# A nanobody against a HEAT repeat protein

A tryptophan sits on a helix in the middle of this binding site, with arginines to one side and aspartates to the other. It belongs to our target, a HEAT repeat domain-containing protein from Streptomycetaceae.

Target sequence: MPWRCIEAAGEPGDPDTLRAALHWFGLRRRGPLERLTPLAAHPDPTVRRELVRAVQGWSTPGVADLLDGLAADPHPDVREAVADVRAL

Starting nanobody (VHH): QVQLQESGGGLVQAGGSLRLSCVASGRSISDDLMVWFRQAPGKERKFVAAIEGSDTYYAESVKGRFTISRDNAKNTVHLQMNSLKPEDTAVYYCHSENEEYDEGYWGKGTQVTVSS

The two are predicted to dock like this:
Amino acid sequence: MPWRCIEAAGEPGDPDTLRAALHWFGLRRRGPLERLTPLAAHPDPTVRRELVRAVQGWSTPGVADLLDGLAADPHPDVREAVADVRAL
Amino acid sequence: QVQLQESGGGLVQAGGSLRLSCVASGRSISDDLMVWFRQAPGKERKFVAAIEGSDTYYAESVKGRFTISRDNAKNTVHLQMNSLKPEDTAVYYCHSENEEYDEGYWGKGTQVTVSS
């Protein structure tokens, strides 16, 4: 489970480390959503965008609420990613 | 339990190469997510590269210069480091993640020092 990589990233979390962990959660198509949800507040938009991509197609309760919040993200790349995963 | 032992660090001039090895014991790591991290003095530990199965992922600062690989017959993960820069100076740690029980293990680290 790559969430130990998230813990090792520090505060607010090294973007390279977090994107790597999110990449692997996306490949597994599952993960601990409660531990990932705080990344929606990460200052780096590439981390927030990768979070959207990681949860694509997950049926986990709470994903819809997470994506609703990210659909209103201040960064256009994050909003576009939400639109893309919803268009499937 | 898994024990990880890094080797292959040392002193090298900028532009040079080193090959790190991480040998695991206790069980096979062929199904683990294997990760290299590095930590420069006074800095936080930072991601370098990861491998699981045939999937690899690299930090932007090392793409094109470093290659992670695995030799399952030897229960070993390697990091080939080319075109080394002084900013690559750090202790390099091997880390394993096992999905089944959320278990993770860390090696003791190997020092890499790149002089200009």

Every structure and binding effect here is a computer model's best guess, not a measurement. Numbering runs sequentially along each chain and follows no antibody scheme.

At the start, binder L33, A50, E52 and Y57 surround that tryptophan, target W24. The binder's framework lies across target D14 to A20, while CDR3 reaches the target's N-terminus, R28 and R30. Each mutant is built on the best design so far, the template, and compared with it.

## CDR3 and its neighbors

Binder D102, in CDR3, rests against target W3 and forms a backbone hydrogen bond with R4. How does D102W alter the interaction?

Prediction: It is diminished. The mutant has no reliable docked position, so we can only infer that a small acid suits the arginine's surroundings better than a bulky ring.

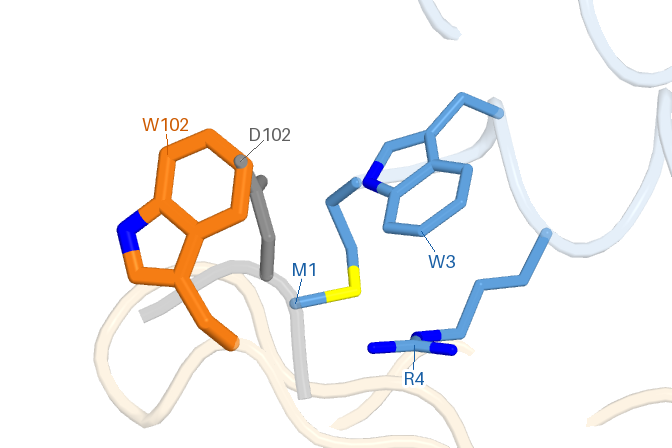
D102W beside target M1, W3 and R4, with the old side chain gray, the new one orange and target residues blue. Only one of the repeated predictions is pictured each time, with dashes for its possible hydrogen bonds; the text counts only contacts that most of the models share.

In CDR1, binder L33 contacts target P2 and W24; in CDR3, G104 grazes target R4. Do L33T and G104D make a weaker binder?

Prediction: Yes, far weaker. No convincing complex emerges. Threonine may cover the tryptophan poorly, or the loop may need glycine's flexibility.

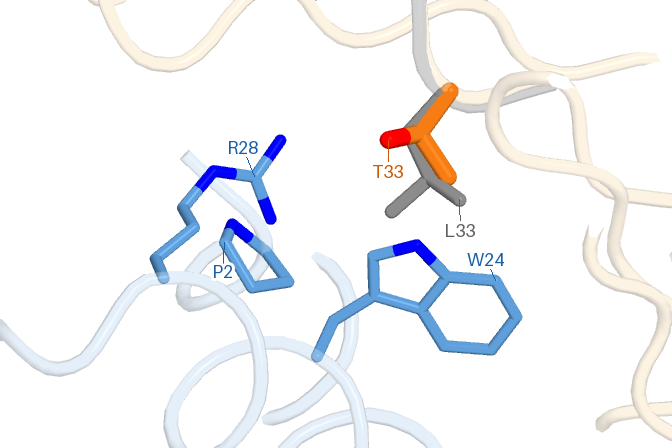
L33T, laid onto the template's pose, near target P2, W24 and R28.

Binder A59, in CDR2, touches target D16, and binder D102 meets target W3 and R4. Which direction does binding move with A59N and D102M?

Prediction: Sharply downward. The binding geometry is uncertain. Both replacements of D102 remove a charge near target R4, which may matter, but A59N could share the blame.

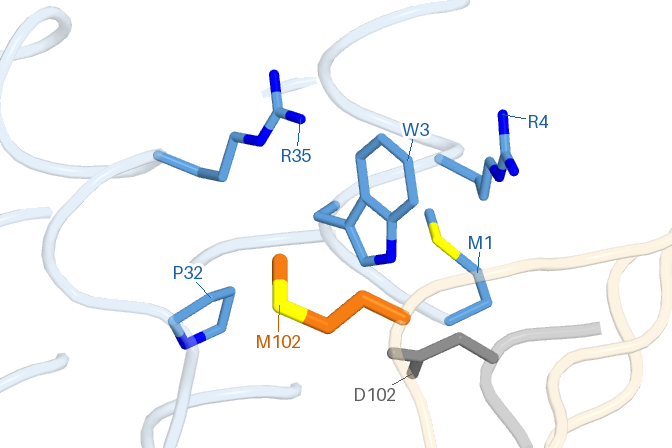
D102M near target M1, W3, R4, P32 and R35.

Return to binder G104, which only brushes target R4. Does G104K leave affinity intact?

Prediction: No, affinity drops steeply. The nanobody cannot be placed with confidence. Lysine might repel the arginine, but the mutant carrying aspartate also suffers, so a need for glycine's size or flexibility fits both better.

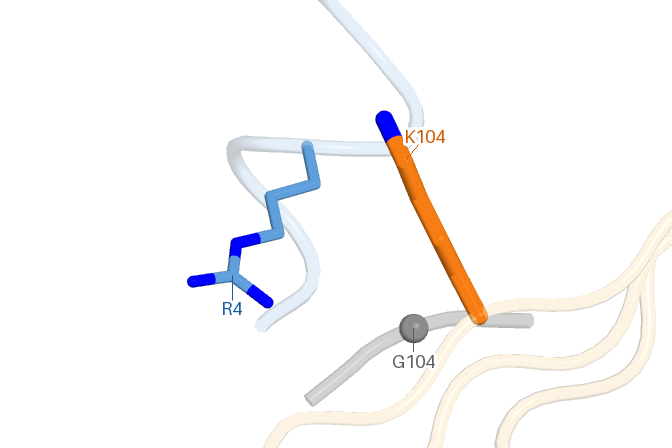
G104K beside target R4.

## Around the central helix

Binder T56, in CDR2, lies at the fringe of target W24. Is T56L an improvement on the template?

Prediction: No, roughly equal. Leucine hardly reaches the ring either, so its extra hydrophobic surface probably goes unused. T56 stays.

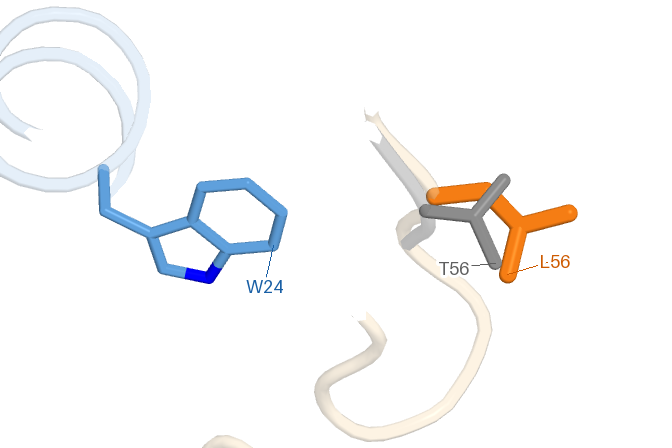
T56L beside target W24.

Binder D55, in CDR2, touches target L27, while E97, in CDR3, contacts target M1 and forms a salt bridge with R4. Imagine a mutant differing only by D55E and E97H. How would its affinity compare?

Prediction: Higher, and this becomes the template. E55 hydrogen-bonds to target H23 and lies against H23, W24 and L27. H97 gives up the salt bridge and settles on target P2, while binder F37 and H95 lose contact with target T17 and R4, respectively. Glutamate's longer reach plausibly helps, though neither substitution is tested alone.

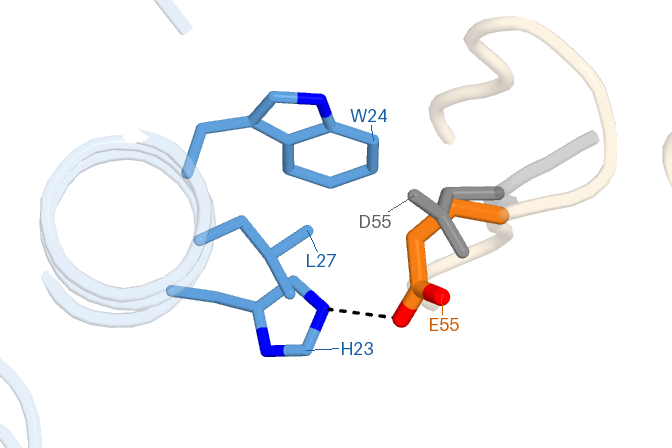
D55E beside target H23, W24 and L27.

Binder E52, in CDR2, hydrogen-bonds to target W24 and pairs with R28. Binder E99, in CDR3, forms salt bridges with target R28 and R30. How do E52V and E99P alter the interaction?

Prediction: It is greatly diminished. No dependable complex results. Removing both acids probably leaves the arginines without partners, and proline may also distort the loop.

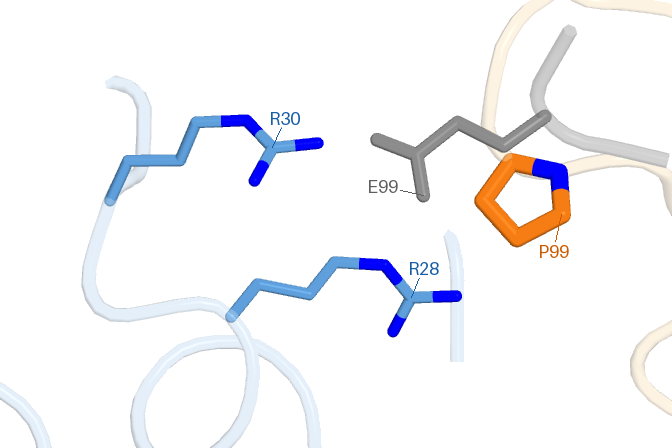
E99P, laid onto the template's pose, near target R28 and R30.

Binder T56 skims target H23 and W24, while its neighbor Y57 spreads across target R19, A20, H23 and W24. Do T56K and Y57H make a weaker binder?

Prediction: Yes, weaker. H57 keeps only A20 and W24, and K56 remains peripheral. The smaller ring likely covers too little of the helix, although lysine may contribute.

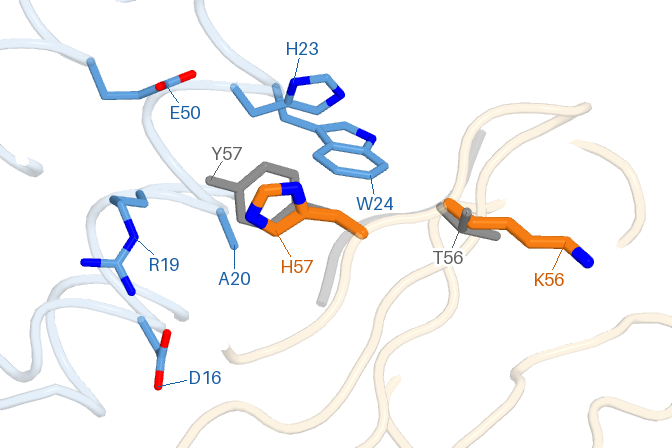
Y57H and T56K near target R19, A20, H23 and W24.

Binder H97 touches target P2, and binder E99 pairs with target R28 and R30. Which direction does binding move with H97E and E99D?

Prediction: It stays about flat, and the template stands. E97 regains target M1 and R4, and the lost F37 and H95 contacts return. D99 keeps R28 and hydrogen-bonds to the target's M1 backbone but loses R30, while binder E55 packs less against target H23. Gains and losses may cancel.

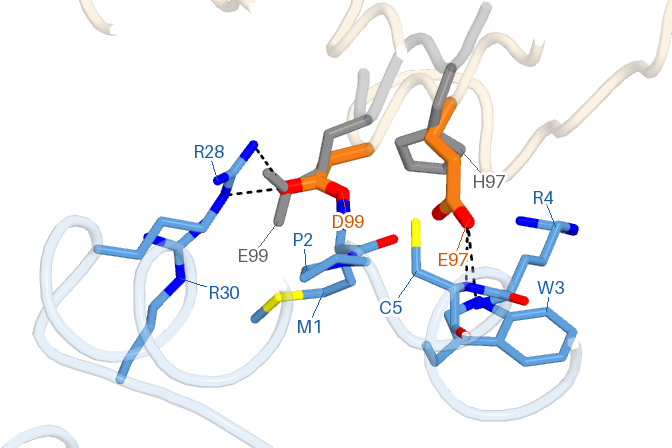
E99D and H97E near target M1, P2, R4, R28 and R30.

## The acidic edge

Binder A59 sits against target D16, with target D14 nearby. Does A59R leave affinity unchanged?

Prediction: No, affinity increases, and this mutant becomes the template. R59 forms salt bridges with both aspartates. Binder K46 still touches D14 but loses its own bridge, and binder E55 loosens against target H23. A long, positive side chain that reaches both acids seems to outweigh these costs.

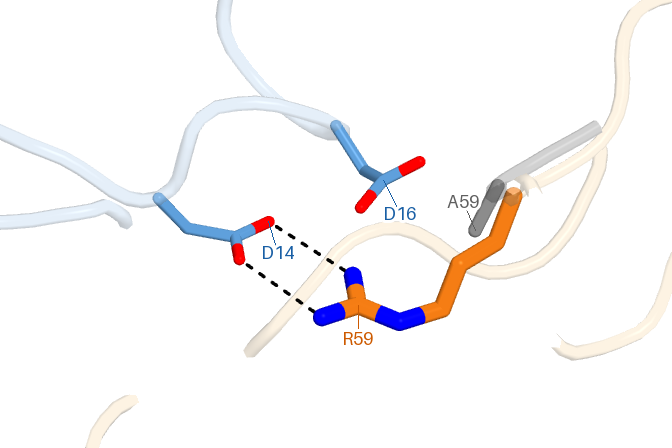
A59R beside target D14 and D16.

## The rim of the tryptophan

Binder L33 now contacts target M1 and W24, and binder H97 rests on target P2. Is the mutant with L33T and H97E an improvement on the template?

Prediction: No, a large step backward. Binder E97 and D102 both form salt bridges with target R4, yet T33 only grazes M1, W24 and R28. Both mutants containing L33T fare badly, whereas H97E appears in a neutral pair, so suspicion falls on the lost leucine packing.

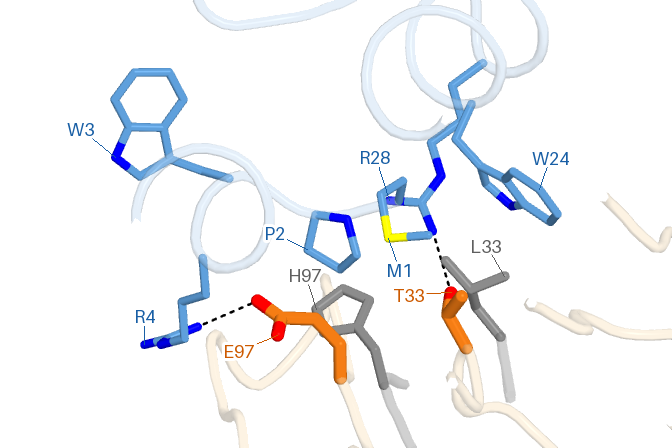
H97E and L33T near target M1, P2, R4, W24 and R28.

Binder E52 engages target W24 and R28, while binder T56 scarcely meets W24. Imagine the template with E52R and T56V. How would its affinity compare?

Prediction: Much lower. R52 still lies against W24 but loses the hydrogen bond and salt bridge. V56 makes no lasting contact, and binder L33 and V35 lose target M1. A positive charge facing target R28 is the likeliest cause, though it is not isolated.

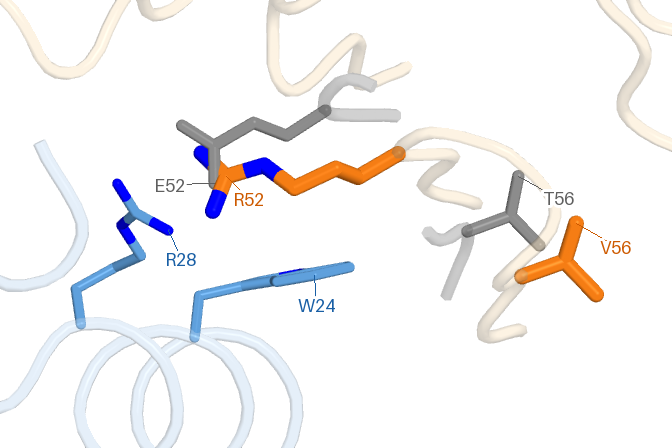
E52R and T56V near target W24 and R28.

Binder T56 still brushes target W24, and binder E99 now pairs with target R28 alone. How do T56L and E99D alter the interaction?

Prediction: It is enhanced, and both substitutions join the template. L56 remains marginal, D99 keeps the salt bridge, and binder F37 gains target M1. These contacts do not readily explain the gain, since each substitution appears earlier in a neutral mutant.

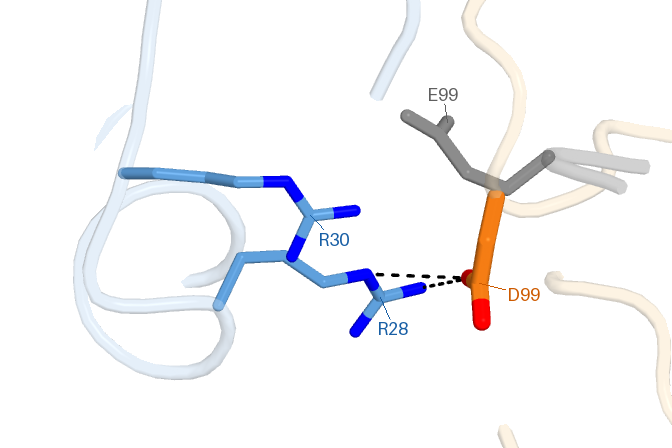
E99D near target R28 and R30.

## Along CDR2 and across to CDR3

Binder R59 bridges target D14 and D16, while H95, in CDR3, touches target C5. Do R59F and H95F make a weaker binder?

Prediction: Yes, far weaker. No trustworthy arrangement emerges. Phenylalanine cannot pair with the aspartates, a likely cost, while the share due to H95F is unknown.

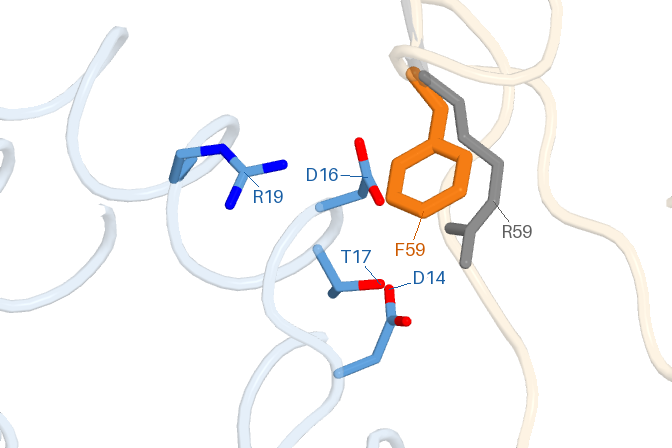
R59F, laid onto the template's pose, near target D14, D16, T17 and R19.

Binder E55 hydrogen-bonds to target H23 and leans on W24 and L27. Which direction does binding move with E55W?

Prediction: Downward. W55 keeps these partners, but target W24 loses binder A50 and Y57 and meets binder H97 and D99 instead. The bulky ring may disturb the fit around the central tryptophan.

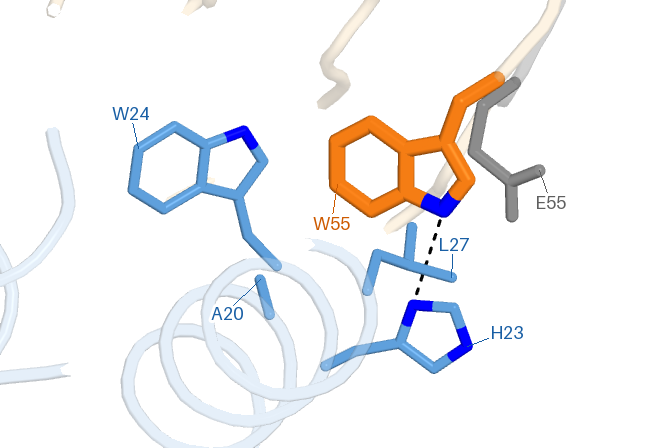
E55W near target A20, H23, W24 and L27.

Binder Y57 covers target R19, A20, H23 and W24, and binder R59 pairs with target D14 and D16. Do Y57N and R59N leave affinity intact?

Prediction: No, affinity falls sharply. The docking becomes unreliable. Short, neutral asparagines presumably replace neither the ring's surface nor the arginine's charge.

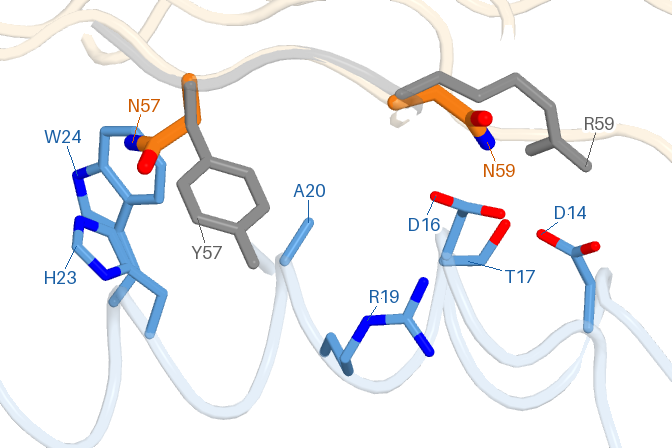
Y57N and R59N, laid onto the template's pose, near target D14, D16, R19, A20, H23 and W24.

## The whole interface

The best design carries D55E, T56L, A59R, E97H and E99D. It is predicted to bind far better than the starting nanobody, with a confidently modelled interface.

Final sequence: QVQLQESGGGLVQAGGSLRLSCVASGRSISDDLMVWFRQAPGKERKFVAAIEGSELYYRESVKGRFTISRDNAKNTVHLQMNSLKPEDTAVYYCHSHNDEYDEGYWGKGTQVTVSS

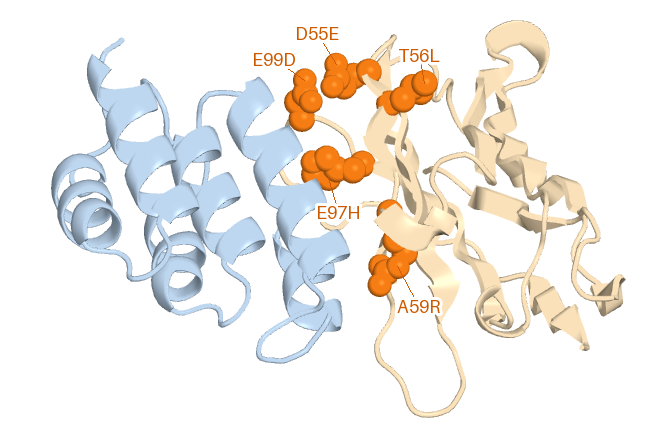
The final complex, with the target pale blue, the binder pale orange and side chains that differ from the start as orange spheres.

What does this target want? Around its W24, the predictions favor a hydrophobic leucine at binder position 33, a broad tyrosine ring at 57, and hydrogen-bonding glutamates at 52 and 55. They also favor complementary charges: acids at binder 52 and 99 facing target R28, and arginine at binder 59 facing target D14 and D16. The binder's framework F37 and F47 add packing, though neither is varied, and L56 and H97 are carried forward without a demonstrated benefit of their own.

The predictions disfavor bulky replacements at binder 55 and 102, and charged replacements for G104. On evidence from paired substitutions, they also argue against shrinking L33 or Y57, or removing or reversing the charges at 52, 59 and 99.